User: The target is a putative acetyltransferase from Dermatophilaceae: MSQQIVRAHVRDIAKVKPLWKQMVSEYATISGGKWRVLEPHEAWQLRFQEYLAWINDASGLVFIAIDQTPDENGNVEDKAVGYAAIRFVSPDSTFDMGETRGELESLVVLPDYRGRGIASDLLAACRKELMRREISYWTTSTLTDNAATIHLFQKNGFKPFLLRMGQRLEDD

The starting design is a 69-residue minibinder: ISEHLRELTNEELRQFAAEVVDSNGIDPSLSIEEVQEEIRRMHAAGRDLDRALDFTLGAFQLLAEREAQ

In silico complex, binder last:
Amino acid sequence: MSQQIVRAHVRDIAKVKPLWKQMVSEYATISGGKWRVLEPHEAWQLRFQEYLAWINDASGLVFIAIDQTPDENGNVEDKAVGYAAIRFVSPDSTFDMGETRGELESLVVLPDYRGRGIASDLLAACRKELMRREISYWTTSTLTDNAATIHLFQKNGFKPFLLRMGQRLEDD
Amino acid sequence: ISEHLRELTNEELRQFAAEVVDSNGIDPSLSIEEVQEEIRRMHAAGRDLDRALDFTLGAFQLLAEREAQ
């Protein structure tokens, strides 16, 4: 077992492309057509630019889980098997969560790597860095039908506290 | 030009530039200057992440500088 959690540098951002695309595809399946989900390539185009902006202005962080298990020939090729993305969010006009809170915007682990504690390790890395920055709160969200992710968050100390409701507006 | 970009090796910078080209659907046969012009045109048409624009244009500027050596 050779998973290592690292903080992403700009050289690492493109490594999460297949992970992001996997998550977008899963969101389309979980949503079941209730909400329109972008094509994965288009979704990556937008997300890649967002992560570059975070690097440029220090407004967010990305942690990547790297698998370093040697292949059958003894070669080690670092493989991104999971990642977490955190944005730093300005104060809310309703809740006092300090001058800055963390927002966990992505948490992804490849299907073949699930059940090994990688998601919890990613969350632990995020939590440690937020605490080092003296940030007292972090928040996240997921689809209401994403029971596995809801369970993972609750197991890791998140509590539900806000419900977002949506309505698609249609022409007459 | 961002310090994060200056830390890249030549190969890492080429790989980053290739991802910018691919993710934006830019013709991969374009020269560095032509890519920069295409990125500016896409920005002017309302595809604006201001800080990402300068970052990505800086990458191609750095690539041009390194390839001139």
């Amino acid at each position: 077992m050779s998973q290592q959690i690292v903080r992403a540098h700009v050289r690492d951002i493109a490594k999460v492309k297949p992970l992001w695309k996997q998550m977008v595809s899963e969101y389309a399946t979980i949503s079941g057509g209730k909400w329109r989900v972008l094509e994965p390539h288009e979704a990556w185009q937008l997300r890649f630019q967002e992560y570059l902006a975070w690097i440029n202005d220090a407004s967010g962080l990305v942690f990547i889980a790297i698998d370093q298990t040697p292949d059958e020939n003894g070669n080690v090729e670092d493989k991104a098997v999971g990642y977490a993305a955190i944005r730093f969010v300005s104060p809310d006009s309703t809740f006092d969560m300090g001058e800055t809170r963390g927002e966990l915007e992505s948490l992804v682990v490849l299907p073949d790597y699930r059940g090994r504690g990688i998601a919890s390790d990613l969350l632990a890395a995020c939590r440690k860095e937020l605490m080092r920055r003296e940030i007292s709160y972090w928040t996240t969200s997921t689809l209401t039908d994403n029971a596995a992710t809801i369970h993972l968050f609750q197991k890791n100390g998140f509590k539900p506290f806000l419900l977002r409701m949506g309505q698609r507006l249609e022409d007459d | 030009i961002s310090e994060h970009l200056r830390e890249l090796t030549n190969e890492e910078l080429r790989q980053f530039a290739a991802e910018v080209v691919d993710s934006n659907g830019i013709d991969p046969s374009l020269s560095i200057e032509e890519v920069q012009e295409e990125i500016r045109r896409m920005h002017a048409a309302g595809r604006d992440l201001d800080r990402a624009l300068d970052f990505t244009l800086g990458a191609f500027q750095l690539l041009a500088e390194r390839e001139a050596q």

Where do they meet?

Reply: The mostly helical site spans target residues His9 to Lys17 and Trp44 to Ser59, mixing hydrophobic side chains such as Val10, Phe48 and Leu52 with polar and charged ones. Every structure and outcome here is a computed prediction, with no laboratory measurement behind it. Each variant is compared with the working design, the best so far.

User: Binder Glu19 touches target Ala14 and Phe48, salt-bridges Lys17 and hydrogen-bonds to Trp44. What does Glu19Asp do?

Reply: Predicted binding is essentially unchanged, so the starting design stays. The shorter aspartate reaches only Ala14. Binder Ser23 picks up a hydrogen bond to target Trp44, which may help compensate.

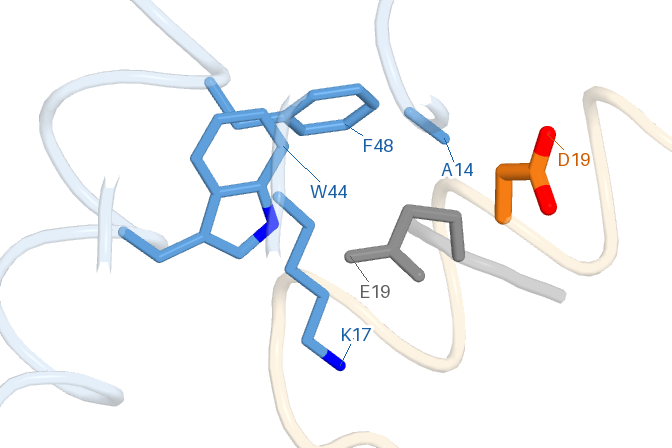
Glu19Asp is shown with the old side chain gray, the new one orange, and target Ala14, Lys17, Trp44 and Phe48 blue. Throughout, dashed lines are the polar contacts of just the one model drawn; the text goes by what most predictions agree on, which may be fewer bonds.

User: Binder Glu7 hydrogen-bonds to target His9 and, through backbone, Arg11, while binder Arg47 grazes target Gln45. What about Glu7Asp with Arg47Val?

Reply: The pair is predicted to weaken binding and is dropped. Asp7 keeps those bonds, but Val47 finds no steady partner, and binder Val20 leaves target Phe48. A branched valine may suit the loop poorly, though neither substitution is isolated.

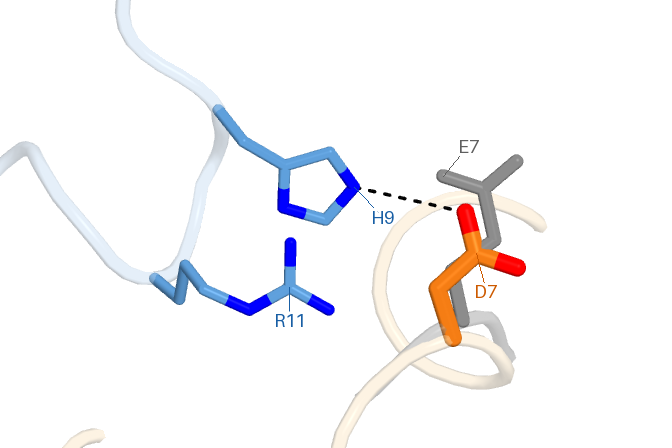
Glu7Asp is shown beside target His9 and Arg11.

User: Binder Asn24 hydrogen-bonds to target Gln49, and binder Asp48 has no lasting contact. How do Asn24Leu and Asp48Ile fare?

Reply: Together they are predicted to stabilize the complex, and both enter the working design. Leu24 and Ile48 rest against target Gln49, while binder Ser23 engages target Trp44 and Phe48. Glutamine has a nonpolar stretch below its amide, and covering it may explain the shared gain.

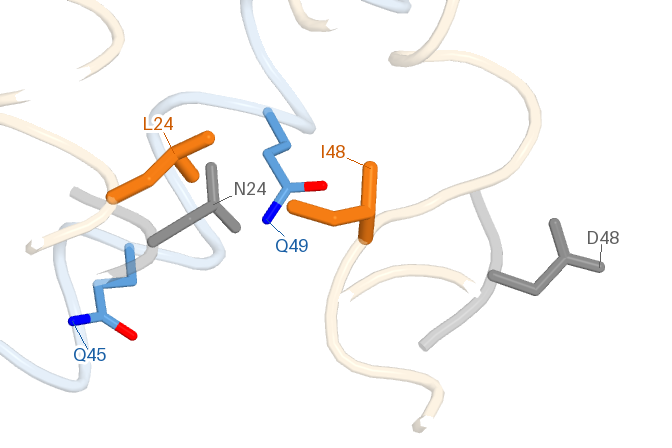
Asn24Leu and Asp48Ile appear with target Gln45 and Gln49.

User: Binder Leu49, in a loop, now touches target Leu46, Gln49 and Glu50, with a backbone hydrogen bond to Gln49. What happens with Leu49His?

Reply: This substitution is predicted to strengthen binding and is carried forward. His49 keeps only the backbone bond. Binder Ala52 gains target Leu52 and binder Phe55 gains target Ile55, while binder Ile48 loses target Gln49. These contacts do not clearly explain the improvement.

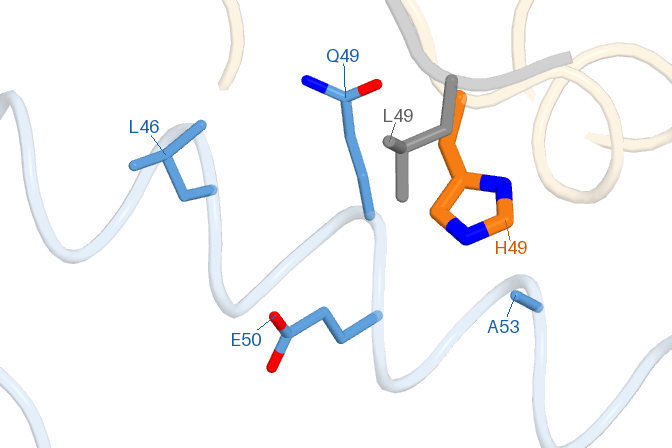
Leu49His is drawn with target Leu46, Gln49, Glu50 and Ala53.

User: Binder Leu8, in the loop after the first helix, lies against target Arg11. And Leu8Gly?

Reply: Glycine is predicted to destabilize the complex, so leucine stays. Gly8 hardly reaches Arg11. Removing the side chain probably costs packing and loosens the loop.

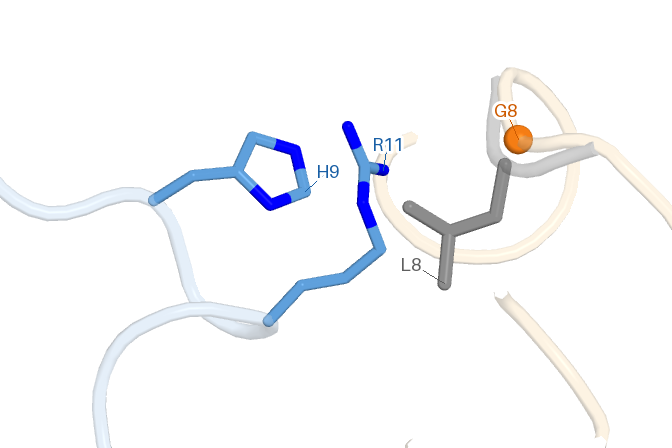
Leu8Gly is shown near target His9 and Arg11.

User: Binder Glu19 now touches only target Ala14, and binder Thr56 brushes target Leu52. What if Glu19Asp comes with Thr56Leu?

Reply: The variant is predicted to strengthen binding and becomes the working design. Asp19 keeps Ala14, and Leu56 only skims target Gln49 and Leu52. Elsewhere, binder Ser2 hydrogen-bonds to target Asn56 and binder His4 gains target Val10 and Asn56, while the binder's fourth helix loses some contacts. Glu19Asp alone is neutral in the starting design, which hints at a role for Leu56, but the background differs.

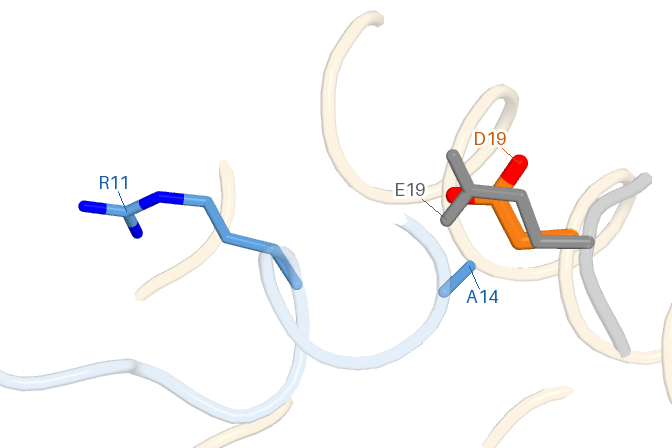
Glu19Asp appears beside target Arg11 and Ala14.

User: Binder His4 sits among target His9, Val10, Ile55 and Asn56, with a backbone bond to His9. What about His4Phe, plus Leu56Tyr at that lightly touching leucine?

Reply: They are predicted to weaken binding greatly, and neither is kept. Phe4 has the same neighbors but lacks the bond. Tyr56 presses against target Phe48, Gln49 and Leu52, while binder Ile48 and His49 lose their packing with target Gln49. The tyrosine may crowd that loop, though either ring could be responsible.

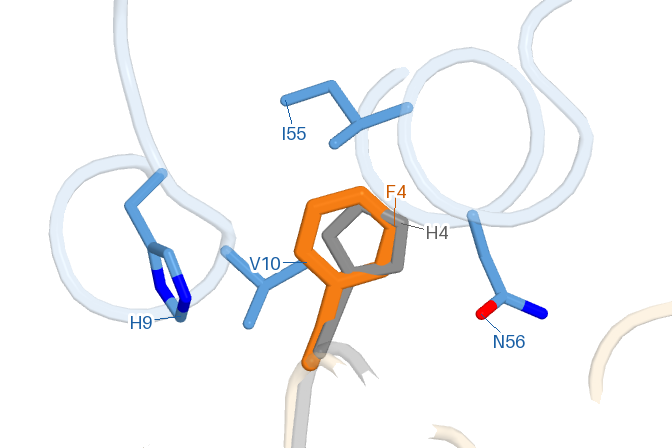
His4Phe is drawn among target His9, Val10, Ile55 and Asn56.

User: Binder Phe16, on the second helix, contacts target Val10, Arg11 and Leu52. How does Phe16Trp compare?

Reply: It is predicted to destabilize the complex and is set aside. Trp16 trades packing against Val10 for a hydrogen bond to its backbone, and binder Glu12 loses packing with target Arg11. The larger ring probably fits this patch less well.

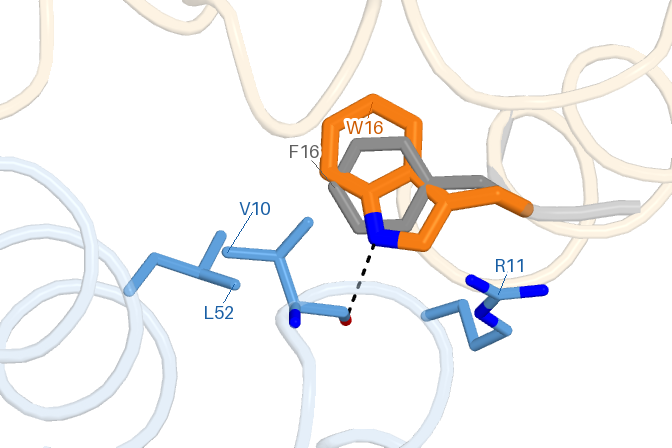
Phe16Trp is shown with target Val10, Arg11 and Leu52.

User: Binder Ser23 hydrogen-bonds to target Trp44 and touches Phe48. What does Ser23Tyr do alongside His4Ser, at the histidine spanning target His9 to Asn56?

Reply: The combination is predicted to weaken binding, so the working design stands. Ser4 retains only target Val10. Tyr23 contacts target Lys17, Trp44, Gln45 and Phe48 but loses the Trp44 bond, and binder Phe16 and Asp19 lose packing. Either the gap at position 4 or the bulk at 23 could be the cause.

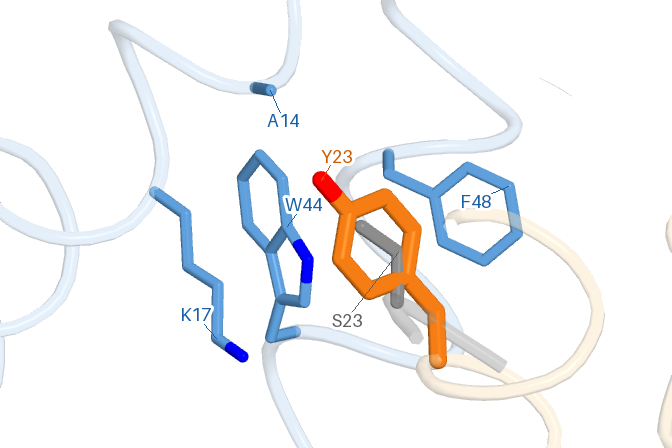
Ser23Tyr appears with target Ala14, Lys17, Trp44 and Phe48.

User: Binder Ile48 and His49 both lean on target Gln49 in the working design. What about Ile48Val with His49Leu?

Reply: Predicted stability holds about level, and the pair is not adopted. Both residues still contact Gln49, the backbone bond survives, and Leu49 adds target Glu50. Valine seems able to stand in for isoleucine. The contacts leave unexplained why histidine's earlier advantage does not show here.

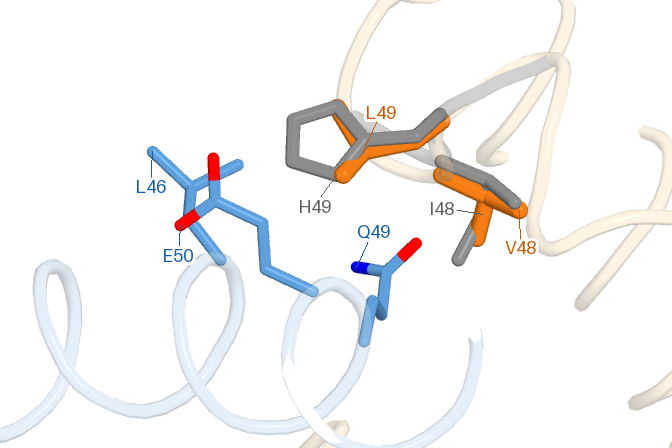
His49Leu and Ile48Val are drawn with target Leu46, Gln49 and Glu50.

User: Binder Arg47, like His49, makes a backbone hydrogen bond to target Gln49. And Arg47Met with His49Leu?

Reply: No appreciable change in binding is predicted, so nothing is carried forward. The bonds persist, and Leu49 again reaches target Glu50. A backbone bond plausibly tolerates a range of side chains.

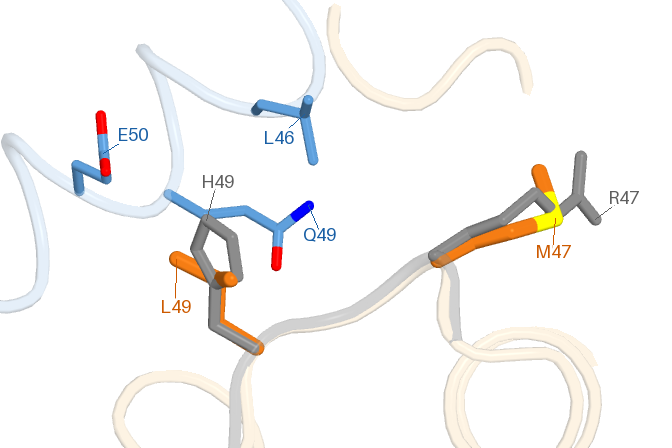
His49Leu and Arg47Met are shown near target Leu46, Gln49 and Glu50.

User: Binder Ile48 and Ala52 both sit against target Gln49. What comes of Ile48Gln and Ala52Gln?

Reply: This variant is predicted to destabilize the complex severely and is discarded. Gln48 has no stable contact. Gln52 touches target Gln49 and bonds to the backbone of Gln45, but binder Ser23 loses its bond to target Trp44. Lost hydrophobic packing at 48 and crowding at 52 are both plausible causes.

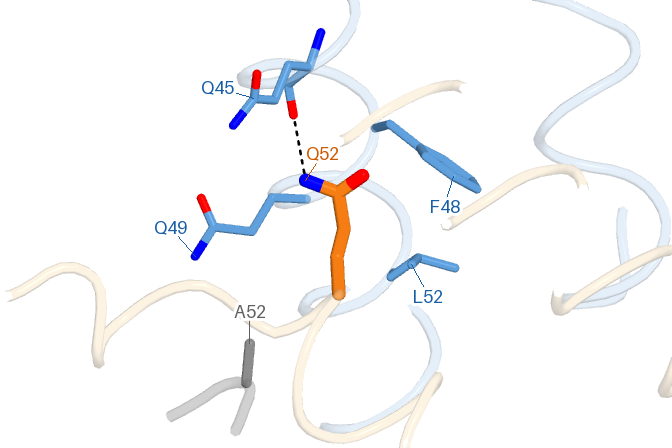
Ala52Gln is shown, with the old binder laid onto the new pose, beside target Gln45, Phe48, Gln49 and Leu52.

User: Binder Leu8 touches target His9 and Arg11, and binder Phe55 covers target Val10, Leu52 and Asn56. What about Leu8Lys with Phe55Met?

Reply: Binding is predicted to weaken sharply, so both are left out. Lys8 puts a positive charge near Arg11, and binder His4 and Glu7 lose their bonds to target His9. Met55 keeps the ring's partners. Charge repulsion is a likely contributor, though losing the ring may also matter.

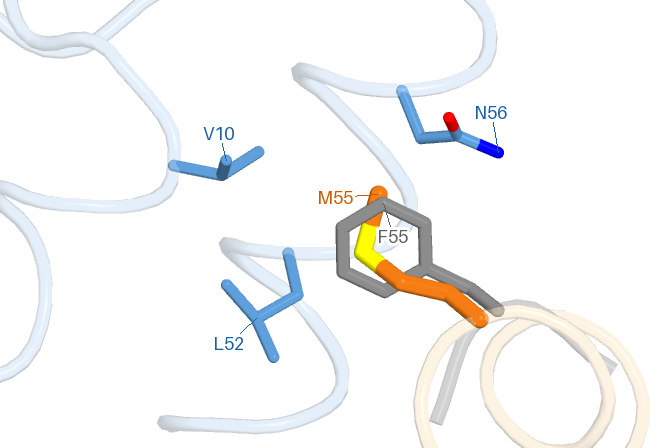
Phe55Met appears with target Val10, Leu52 and Asn56.

User: Binder Val20 meets target Phe48, and binder Ile48 meets target Gln49. How do Val20Met and Ile48Thr do?

Reply: They are predicted to destabilize the complex greatly and are not kept. Met20 adds target Leu52, but Thr48 loses steady contact and binder His4 leaves target Ile55 and Asn56. A polar residue at 48 again accompanies a large loss, although the longer methionine might also shift the binder.

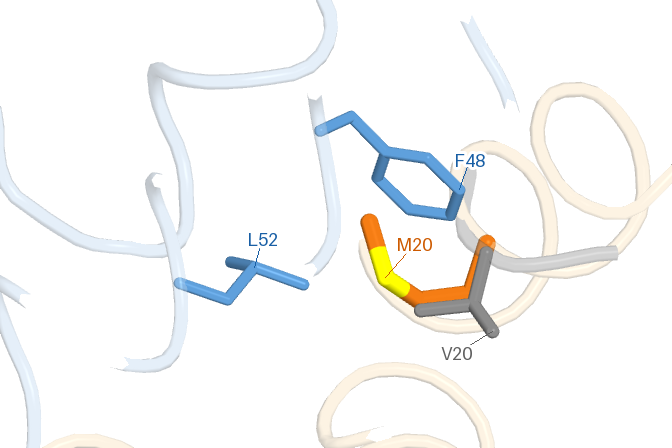
Val20Met is drawn beside target Phe48 and Leu52.

User: Binder Asp19 touches target Ala14, and binder Asp22 salt-bridges target Lys17. What follows from Asp19Leu and Asp22Gln?

Reply: The pair is predicted to weaken binding by a wide margin, so both aspartates stay. Leu19 still meets Ala14, while Gln22 merely grazes target Lys17 and His41. Removing negative charge near the lysine, including the salt bridge, probably accounts for the loss.

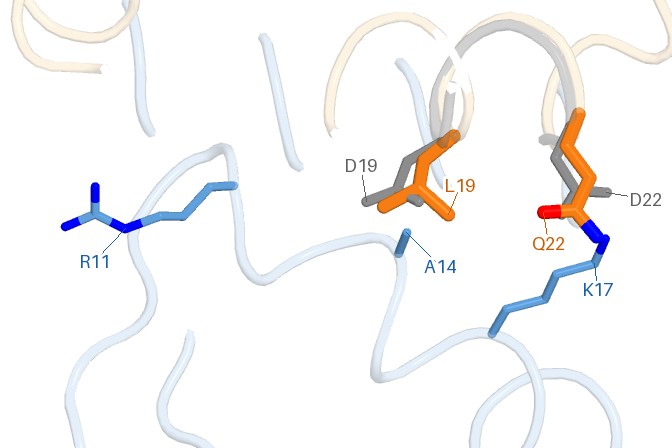
Asp19Leu and Asp22Gln are shown with target Arg11, Ala14 and Lys17.

User: Binder Glu7 bonds to target His9, and binder His49 to target Gln49. What about Glu7Asp with His49Arg?

Reply: Predicted binding stays much the same, and the working design is retained. Both keep their bonds, and Arg49 adds contact with target Leu46 and a salt bridge to Glu50. That bridge may gain little over interacting with water, or the substitutions may offset each other.

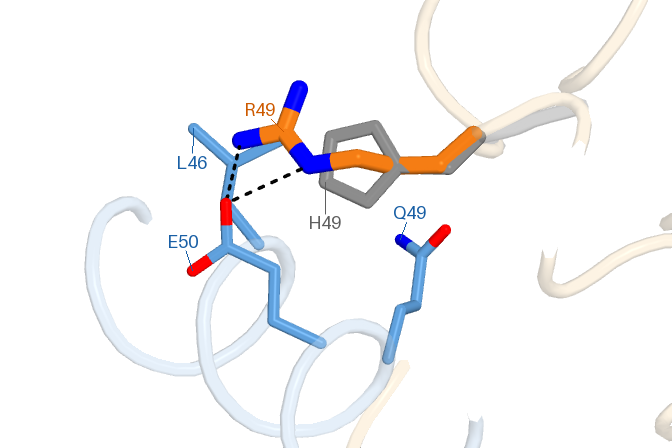
His49Arg appears beside target Leu46, Gln49 and Glu50.

User: With binder Asp19 on target Ala14, and binder Phe55 on target Val10, Leu52 and Asn56, what do Asp19Ile and Phe55Tyr do?

Reply: These substitutions are predicted to destabilize the complex strongly and are dropped. Ile19 adds target Phe48, but Tyr55 loses Val10. The hydroxyl may be unwelcome beside that hydrophobic residue, or the missing acid at 19 may matter.

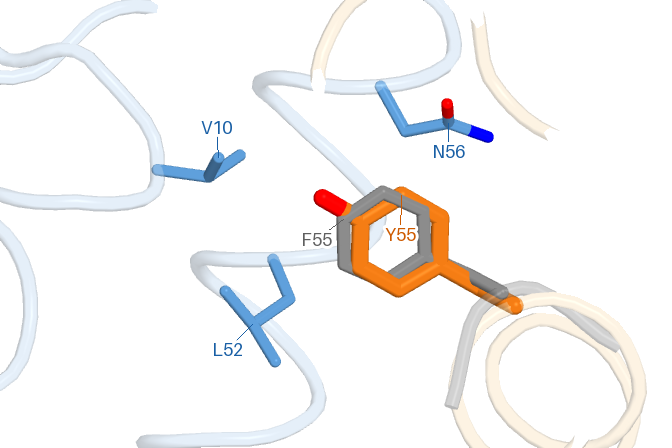
Phe55Tyr is drawn with target Val10, Leu52 and Asn56.

User: What does Phe16Met do, replacing the binder ring against target Val10, Arg11 and Leu52?

Reply: The complex is predicted to be about as stable, and Phe16 stays. Met16 gives up Arg11 but keeps Val10 and Leu52. Set beside tryptophan, this suggests that hydrophobic fit matters more here than aromaticity.

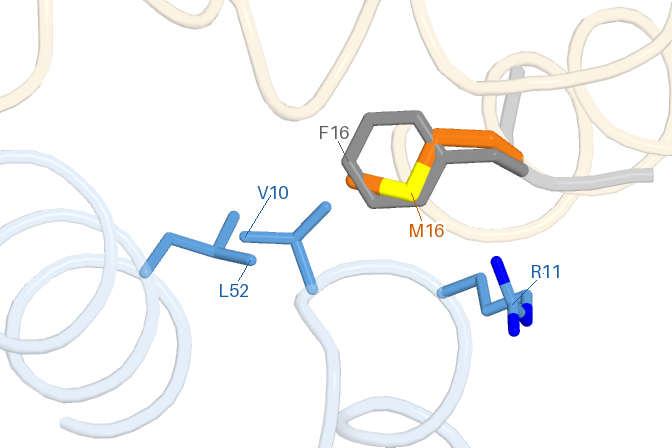
Phe16Met is shown beside target Val10, Arg11 and Leu52.

User: Which design is best overall?

Reply: The working design carrying Glu19Asp, Asn24Leu, Asp48Ile, Leu49His and Thr56Leu. Together these are predicted to strengthen binding greatly over the start, and the interface is modelled with confidence.

Its sequence is: ISEHLRELTNEELRQFAADVVDSLGIDPSLSIEEVQEEIRRMHAAGRIHDRALDFLLGAFQLLAEREAQ

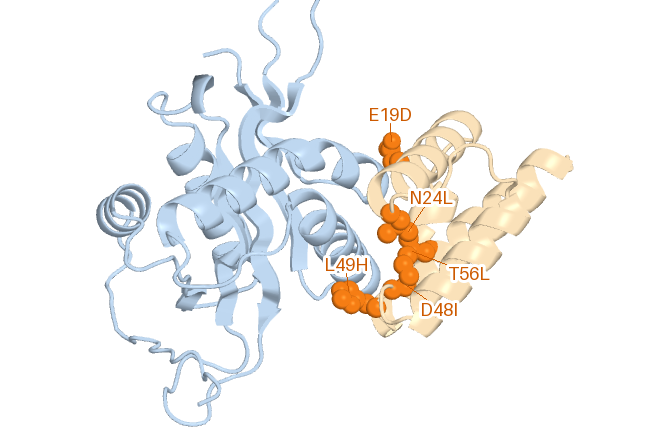
The whole final complex is shown with the target pale blue, the binder pale orange and the side chains that differ from the start as orange spheres.

User: What does this target want from a binder?

Reply: The predictions favor well-fitted hydrophobic side chains over target Val10 and Leu52: phenylalanine or methionine at binder position 16, and phenylalanine at 55. Target Arg11 is best met by binder Leu8, with binder Glu12 supplying a salt bridge. Around target Gln49, they favor binder Leu24, isoleucine or valine at 48, a small Ala52 and backbone hydrogen bonds from the loop. Binder position 49 is more permissive, though histidine beats leucine in the only direct comparison. The favored polar features are binder His4, Ser23 against target Trp44, and acids at 19 and 22 near target Lys17.

The clearest things to avoid in the binder are glycine at 8 and tryptophan at 16. The predictions also disfavor lysine at 8, polar residues at 48, loss of those acids, and extra bulk at 20, 23, 52, 55 or 56, but that evidence comes from paired substitutions, so each one's share is uncertain.